A binder for this site on a bacterial O-methyltransferase faces a mixed chemical problem: helices bearing polar and acidic side chains lie beside leucine-rich strands and a partly aliphatic loop. The binder is a nanobody, and residues are numbered sequentially along each chain rather than by an antibody convention. All structures and effects on binding are computed, and none has been tested experimentally.

Target sequence: MDSLEASKAELEQFGTSIDLLFLDSERSEYPAWWNQIRRVLRPGGLLIVDNVISHQEEVAPFSALIDSEKGYTLSLVPVGKGELLAVKAQI

Starting nanobody: QVQLQESGGGLVQAGGSLRVSCAASGRGPPIGIMAWFRQAPGKEREFLAAMSRRGVTTYGDSVRGRFTISRDYAKNSVDLQLDGLRPEDTAVYYCAASGLPFLGPNSQLFKYWGQGTQVTVSS

Here is the predicted structure of the unmutated complex.
Amino acid sequence: MDSLEASKAELEQFGTSIDLLFLDSERSEYPAWWNQIRRVLRPGGLLIVDNVISHQEEVAPFSALIDSEKGYTLSLVPVGKGELLAVKAQI
Amino acid sequence: QVQLQESGGGLVQAGGSLRVSCAASGRGPPIGIMAWFRQAPGKEREFLAAMSRRGVTTYGDSVRGRFTISRDYAKNSVDLQLDGLRPEDTAVYYCAASGLPFLGPNSQLFKYWGQGTQVTVSS
Repeated sequence: MDSLEASKAELEQFGTSIDLLFLDSERSEYPAWWNQIRRVLRPGGLLIVDNVISHQEEVAPFSALIDSEKGYTLSLVPVGKGELLAVKAQI
Repeated sequence: QVQLQESGGGLVQAGGSLRVSCAASGRGPPIGIMAWFRQAPGKEREFLAAMSRRGVTTYGDSVRGRFTISRDYAKNSVDLQLDGLRPEDTAVYYCAASGLPFLGPNSQLFKYWGQGTQVTVSS
């Protein structure tokens, strides 16, 4: 249990107060982190996923997960390596 | 790996219609968007239409109202109906797929491409 457990442990240490979460880690593990990511993001919070165009195959399962979730608005910054932005809805 | 195969190209008279189909097969990450592009000799690749997994569509300006993208769930294919064809529609028509869920004309978003099918419109 290498990077996933370390990254999951970091997320588990945070409460529900994060305004901005930037993911620049093991992209194939992000789907497994989704429950913790949803928990730690404050309503109106921003999730940024880096390198989504350049690493599209690794990110696709995670982007499909977010796209299926109510309460998140997705957009793409389509320059360079690409960044996916997901805004959690206000309550 | 995701594989895309186009079919349905051919020769047609101006004013005529043609249907091109794109079948996706193989193992790979989920596909978020399926799209059609075309390229005529000496020209840049042109976006025609795209469809999301949820059935939302968008069209390029030059073909709006003449081309219709649709999904055949039984064949797991995305088709493009080409109506009112003109000689300037002559091109190789390409199917493309993206794992990202963003509708749009940016060809760099599309990682998977078919081999293309030739459409030729005679006057």

The starting design, which serves as the first lead, engages the target mainly through CDR3, with further contacts from CDR1 and CDR2. Every swap is in the nanobody.

## Candidate 1

The combination p.Pro29Glu + p.Thr58Lys + p.Leu109Val + p.Lys111Asn is computed to be strongly unfavorable. No reliable binding arrangement emerges. Glu29 puts an acid where proline lay against target Glu57, and Val109 shortens a side chain that reached target Ile53 and Leu76. Either could contribute, but neither is isolated.

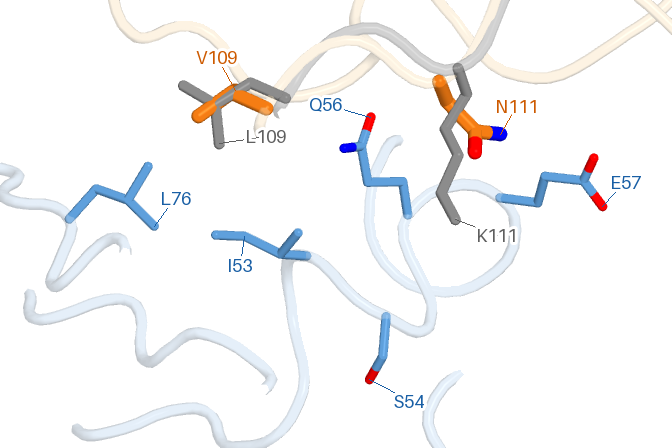
Swaps p.Leu109Val + p.Lys111Asn near target Ile53, Gln56 and Leu76, with old side chains gray, new ones orange and target residues blue. These views use one predicted model apiece and draw its polar contacts as dashes; a bond that most other predictions lack is treated as absent in the text.

## Candidate 2

With p.Arg54Tyr + p.Ser98Val + p.Gly99Asn + p.Tyr112Pro, affinity is expected to fall sharply. The nanobody cannot be placed with confidence. All four original residues formed hydrogen bonds to the target: Arg54 to the Asp67 backbone, Ser98 to Gln56, Gly99 to Gln56 and Ser63, and Tyr112 to Glu57.

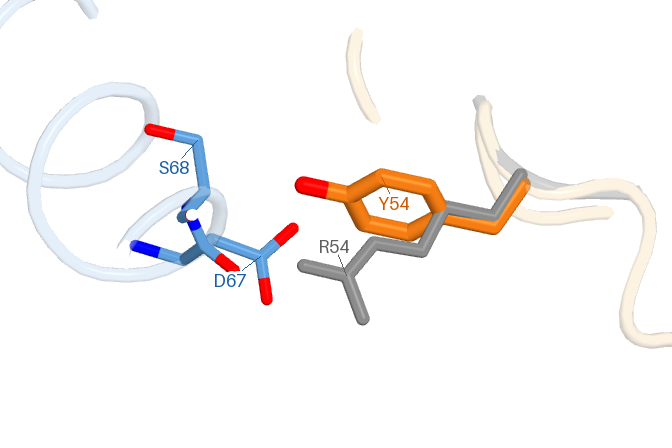
Swap p.Arg54Tyr, overlaid on the earlier pose, near target Asp67 and Ser68.

## Candidate 3

The swap p.Tyr112Trp is computed to be favorable and gives the new lead. This CDR3 position still rests against target Glu57, although the tyrosine's hydrogen bond is absent in this model. The broader indole may cover the glutamate's methylene groups better.

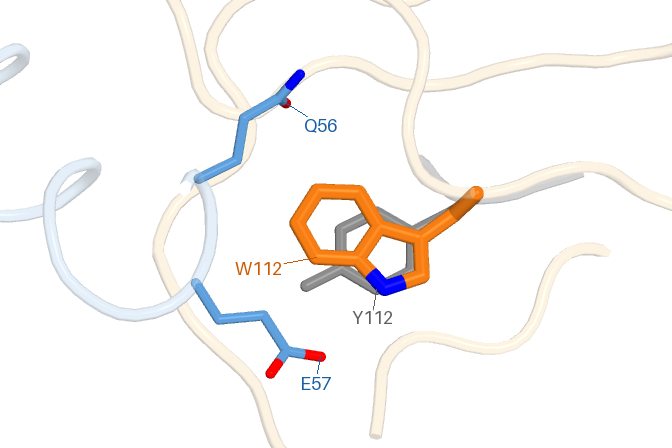
Swap p.Tyr112Trp beside target Gln56 and Glu57.

## Candidate 4

Introducing p.Phe102Trp is expected to reduce affinity greatly. Phe102, in CDR3, lies on target strand residues Leu74, Ser75, Leu76 and Leu84, whereas tryptophan holds no consistent contact. Nanobody Pro101 and Leu103 pick up target Leu74 and Leu76, respectively, but the indole seems too bulky for this patch.

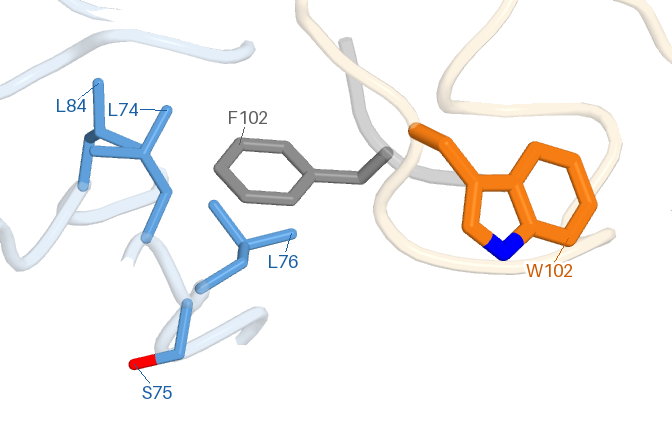
Swap p.Phe102Trp near target Leu74, Ser75, Leu76 and Leu84.

## Candidate 5

The swap p.Lys111Ile is expected to enhance affinity and is carried forward. In the current lead, CDR3 Lys111 lies against target Glu57 without a salt bridge; isoleucine sits against target Gln56 instead. A compact nonpolar group probably costs less to shield from water than a charged one.

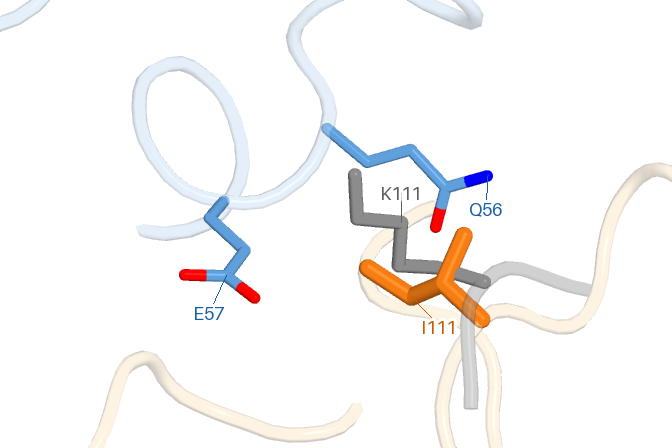
Swap p.Lys111Ile beside target Gln56 and Glu57.

## Candidate 6

The change p.Phe102Ile is computed to be unfavorable. Isoleucine keeps target Leu74, Ser75 and Leu76 but misses Leu84, and nanobody Leu109 loses target Leu76. Extra contacts from nanobody Leu100 and Pro101 apparently do not replace the ring's reach.

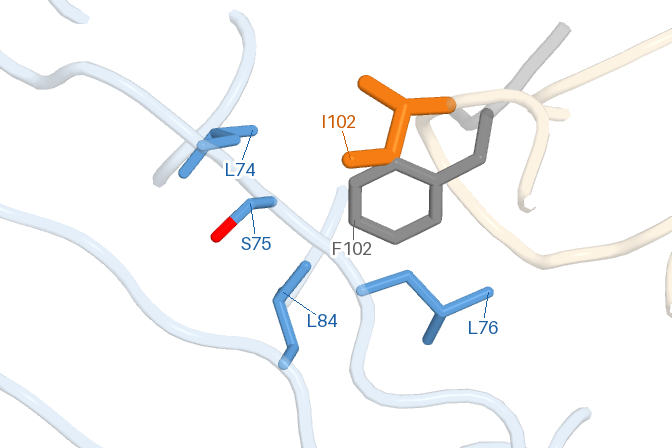
Swap p.Phe102Ile near target Leu74, Ser75, Leu76 and Leu84.

## Candidate 7

A large reduction in affinity is expected for p.Pro29Asp + p.Pro30Ile + p.Gly99Leu + p.Ile111Tyr. The modeled complex is too uncertain to interpret. The set removes both CDR1 prolines, which covered target Glu57, Ala60, Pro61 and Ala64, and enlarges two residues beside target Gln56, so the cause is unresolved.

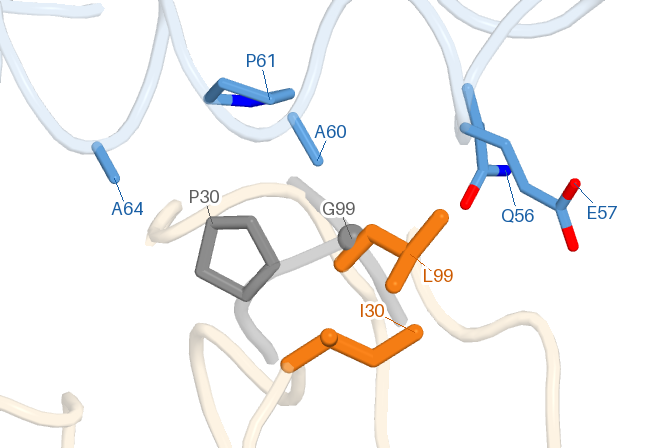
Swaps p.Gly99Leu + p.Pro30Ile near target Gln56, Glu57, Ala60, Pro61 and Ala64.

## Candidate 8

On its own, p.Ser98Leu is computed to be highly unfavorable. No dependable pose remains. Leucine cannot reproduce the hydrogen bond from this CDR3 serine to target Gln56, which may matter while the rest of the loop is unchanged.

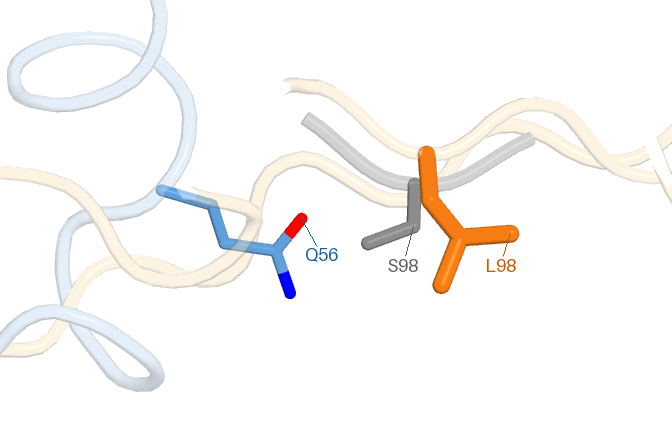
Swap p.Ser98Leu, overlaid on the earlier pose, beside target Gln56.

## Candidate 9

The set p.Arg54Phe + p.Ser98Asp + p.Leu100Pro + p.Leu109Ile is expected to reduce affinity substantially. Its position on the target is undefined. Phenylalanine cannot form the salt bridge that CDR2 Arg54 makes with target Asp67 in the current lead, and proline constrains CDR3 where Leu100 met target Val52, Ile53 and Gln56. These possible costs cannot be separated.

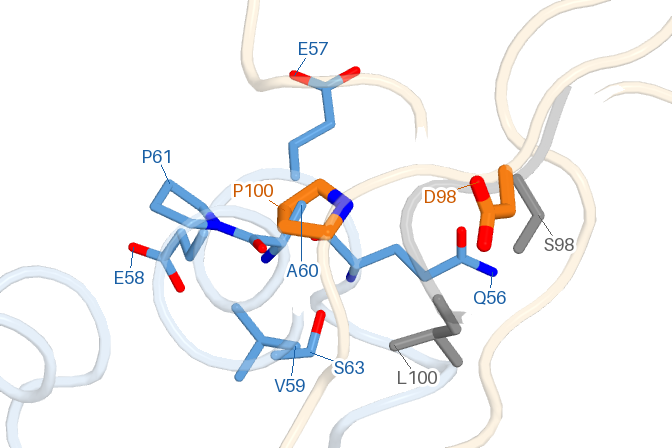
Swaps p.Leu100Pro + p.Ser98Asp, overlaid on the earlier pose, near target Gln56, Val59 and Ser63.

## Candidate 10

The swap p.Thr58Lys is computed to be essentially neutral, and the current lead stands. Neither residue at this CDR2 position engages the target consistently, which probably explains the indifference.

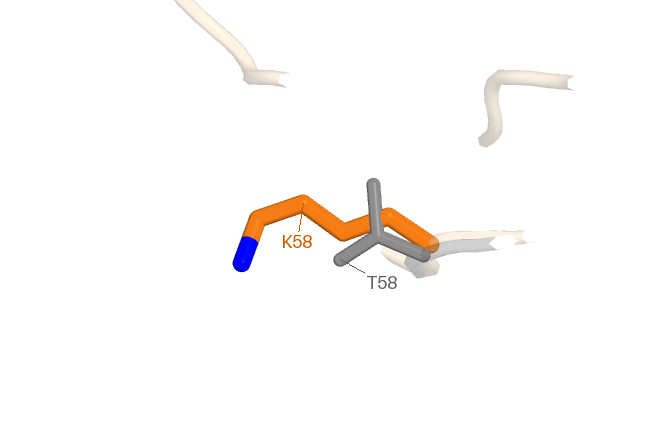
Swap p.Thr58Lys, with no target residue close enough to be drawn.

## Candidate 11

Affinity is expected to decrease with p.Leu100Ile. The isomer keeps target Gln56 but trades loop residues Val52 and Ile53 for Leu76. Although nanobody Trp112 gains a hydrogen bond to target Glu57, branching nearer the backbone appears to suit this spot less well.

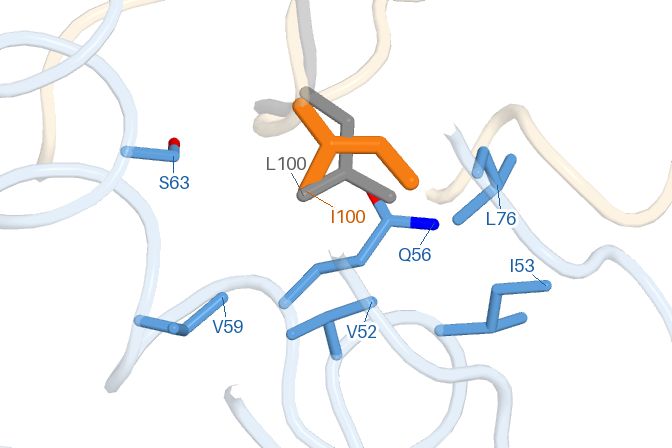
Swap p.Leu100Ile near target Val52, Ile53, Gln56 and Leu76.

## Candidate 12

Together, p.Thr58Lys + p.Ser98Leu + p.Gly99Leu + p.Gln108Glu are computed to be favorable, and all four enter the current lead. Leu99 retains glycine's backbone hydrogen bond to target Gln56, loses the one to Ser63, and adds side-chain packing against Gln56, Glu57 and Ala60. Leu98 only grazes target Gln56, nanobody Lys58 and Glu108 make no lasting contact, and Leu109 loses target Leu76.

The new packing may offset the missing serine hydrogen bond, but no single swap can be credited. Context evidently matters, since Leu98 alone and Leu99 with other partners were both computed to be strongly unfavorable.

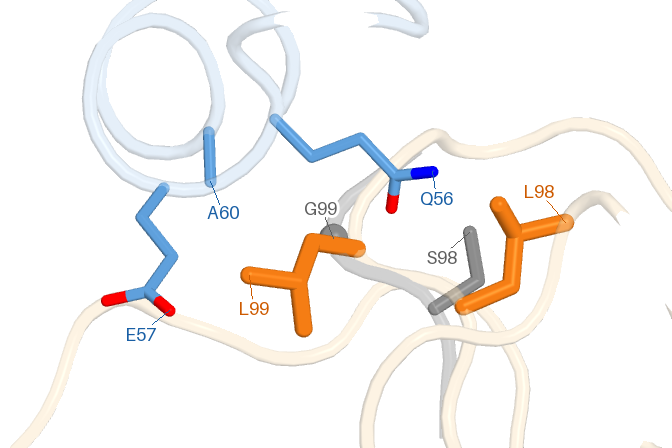
Swaps p.Gly99Leu + p.Ser98Leu near target Gln56, Glu57 and Ala60.

## Candidate 13

The swap p.Pro101Asn is expected to reduce affinity. Asparagine preserves the contact with target Asp67 and adds a hydrogen bond to it. However, nanobody Phe102 leaves target Leu74, Ser75 and Leu84 and picks up Pro78, suggesting that proline's rigidity helps aim the neighboring ring.

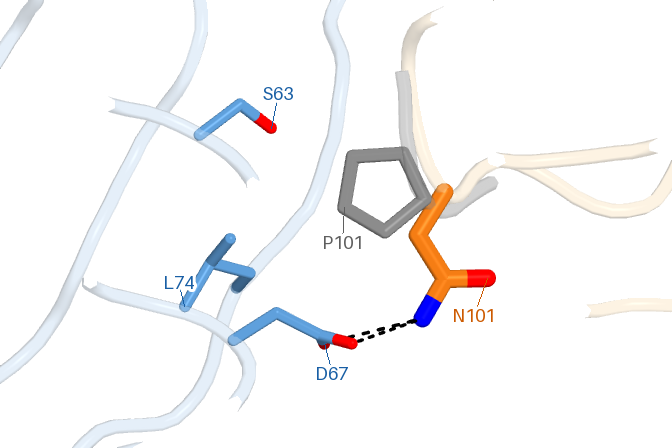
Swap p.Pro101Asn near target Ser63, Asp67 and Leu74.

## Candidate 14

For p.Pro30Thr + p.Leu109Val + p.Ile111Asn + p.Trp112Tyr, the computed effect is markedly unfavorable. No credible complex is obtained. The swaps shrink or add polarity to side chains that covered target Ile53, Gln56, Glu57 and the Ala60–Ala64 helix face, so lost nonpolar packing is a plausible collective cause.

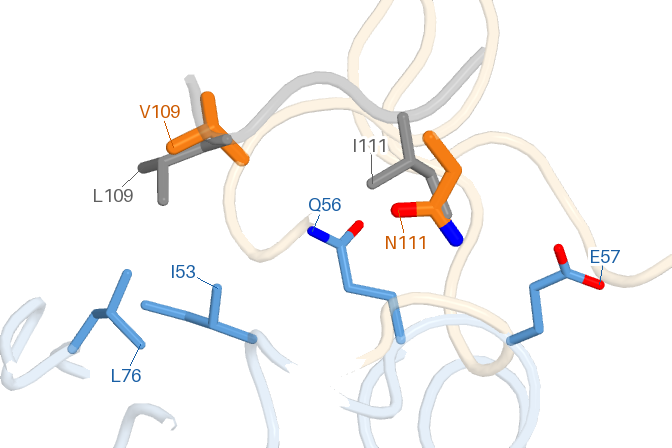
Swaps p.Leu109Val + p.Ile111Asn, overlaid on the earlier pose, near target Ile53, Gln56, Glu57 and Leu76.

## Candidate 15

In CDR1, p.Pro29Tyr is computed to be unfavorable. Proline touches target Glu57 and Pro61, while tyrosine retains only Glu57. The small, rigid ring probably fits the helix surface more closely.

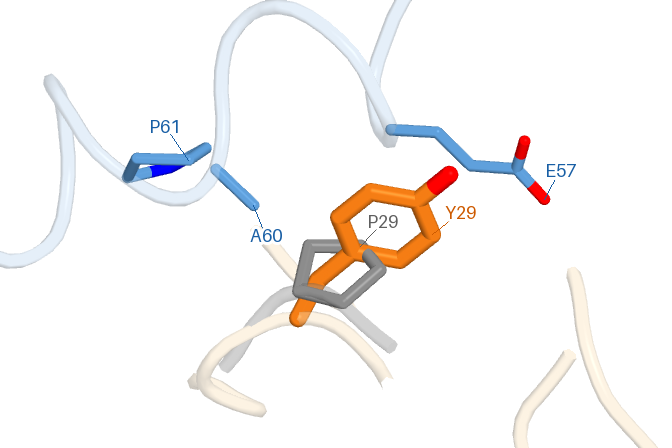
Swap p.Pro29Tyr near target Glu57, Ala60 and Pro61.

## Candidate 16

The swap p.Ile111Arg is expected to reduce affinity considerably. Isoleucine's packing against target Gln56 gives way to glancing contacts with Ile53, Ser54 and Gln56, although nanobody Pro29 regains target Ala60. As with lysine, a long cation without a salt bridge seems poorly suited here.

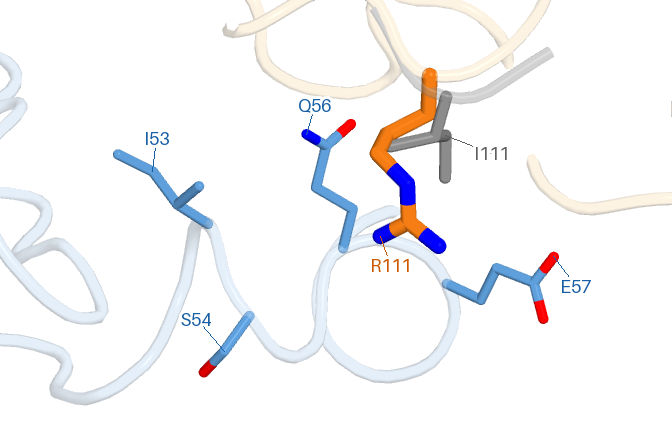
Swap p.Ile111Arg near target Ile53, Ser54, Gln56 and Glu57.

## Candidate 17

The combination p.Leu99Phe + p.Leu100Trp + p.Phe102Val + p.Ile111Leu is computed to be very unfavorable. The modeling yields no trustworthy placement. Two aromatics may crowd target Gln56 while valine underfills the strand patch, even though every side chain stays hydrophobic.

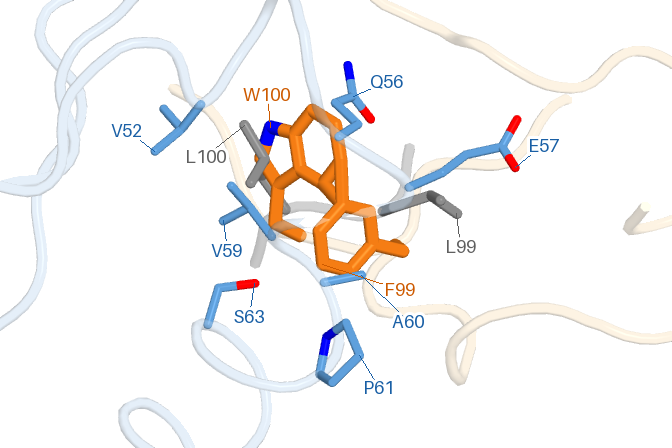
Swaps p.Leu100Trp + p.Leu99Phe, overlaid on the earlier pose, near target Val52, Gln56, Glu57 and Ala60.

## Candidate 18

A steep drop in affinity is expected from p.Pro101Ala. The nanobody no longer adopts a well-defined pose. Proline's one contact, with target Asp67, hardly explains this; as with asparagine, lost backbone restraint is the likelier reason.

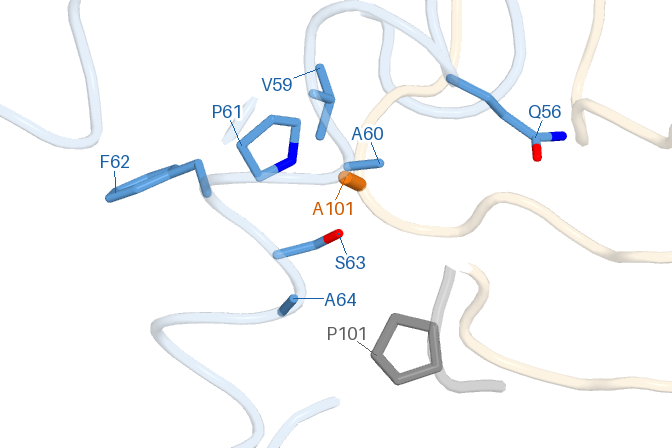
Swap p.Pro101Ala, overlaid on the earlier pose, near target Ala60, Ser63 and Ala64.

## Candidate 19

The swap p.Phe102Asn is computed to be unfavorable. Of the four target strand residues, asparagine touches only Leu76, and nanobody Pro101 moves from target Asp67 to Leu74 and Leu84. A small amide is presumably a poor cover for this hydrophobic surface.

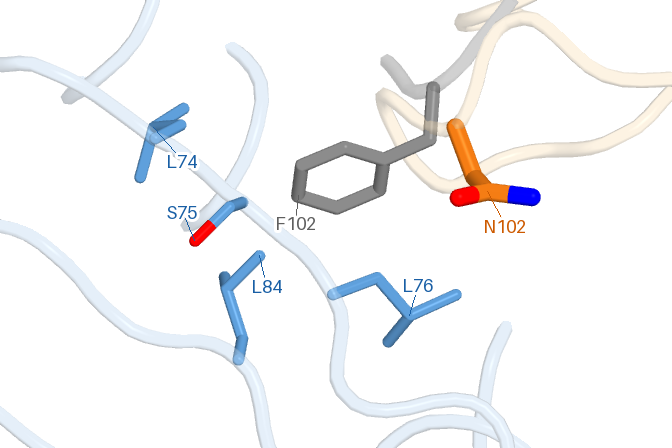
Swap p.Phe102Asn near target Leu74, Ser75, Leu76 and Leu84.

## Resulting design and site preferences

Candidate 12 is the best overall, carrying p.Thr58Lys + p.Ser98Leu + p.Gly99Leu + p.Gln108Glu + p.Lys111Ile + p.Tyr112Trp. Its interface is confidently modeled, and it is expected to have much higher affinity than the starting design.

Final nanobody: QVQLQESGGGLVQAGGSLRVSCAASGRGPPIGIMAWFRQAPGKEREFLAAMSRRGVTKYGDSVRGRFTISRDYAKNSVDLQLDGLRPEDTAVYYCAALLLPFLGPNSELFIWWGQGTQVTVSS

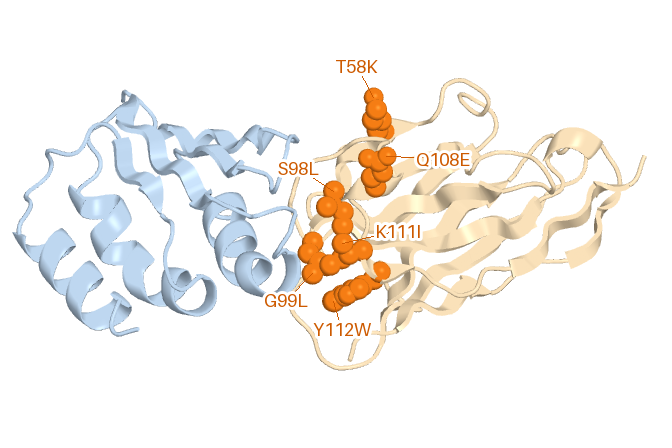
The final complex, with the target pale blue, the nanobody pale orange and side chains that differ from the start as orange spheres.

The predictions favor closely fitted nonpolar side chains around target Gln56 and Glu57: nanobody Leu100, which also reaches target Val52 and Ile53, along with Ile111 and Trp112. Nanobody Leu99 and Leu109 add packing and backbone hydrogen bonds to target Gln56, though neither was varied alone. On the target strands, the models prefer nanobody Phe102 to larger, smaller or polar replacements, with Pro101 apparently holding it in place. Nanobody Pro29 and Pro30 cover the helix around target Pro61, and Arg54 pairs with target Asp67, although Pro30 and Arg54 were changed only in combinations.

The predictions argue against long cations at nanobody position 111, loss of proline at 29 or 101, isoleucine at 100, and leucine at 98 without accompanying changes. Overall, they favor shape fit and loop restraint over added bulk or an extra hydrogen bond that displaces nonpolar packing.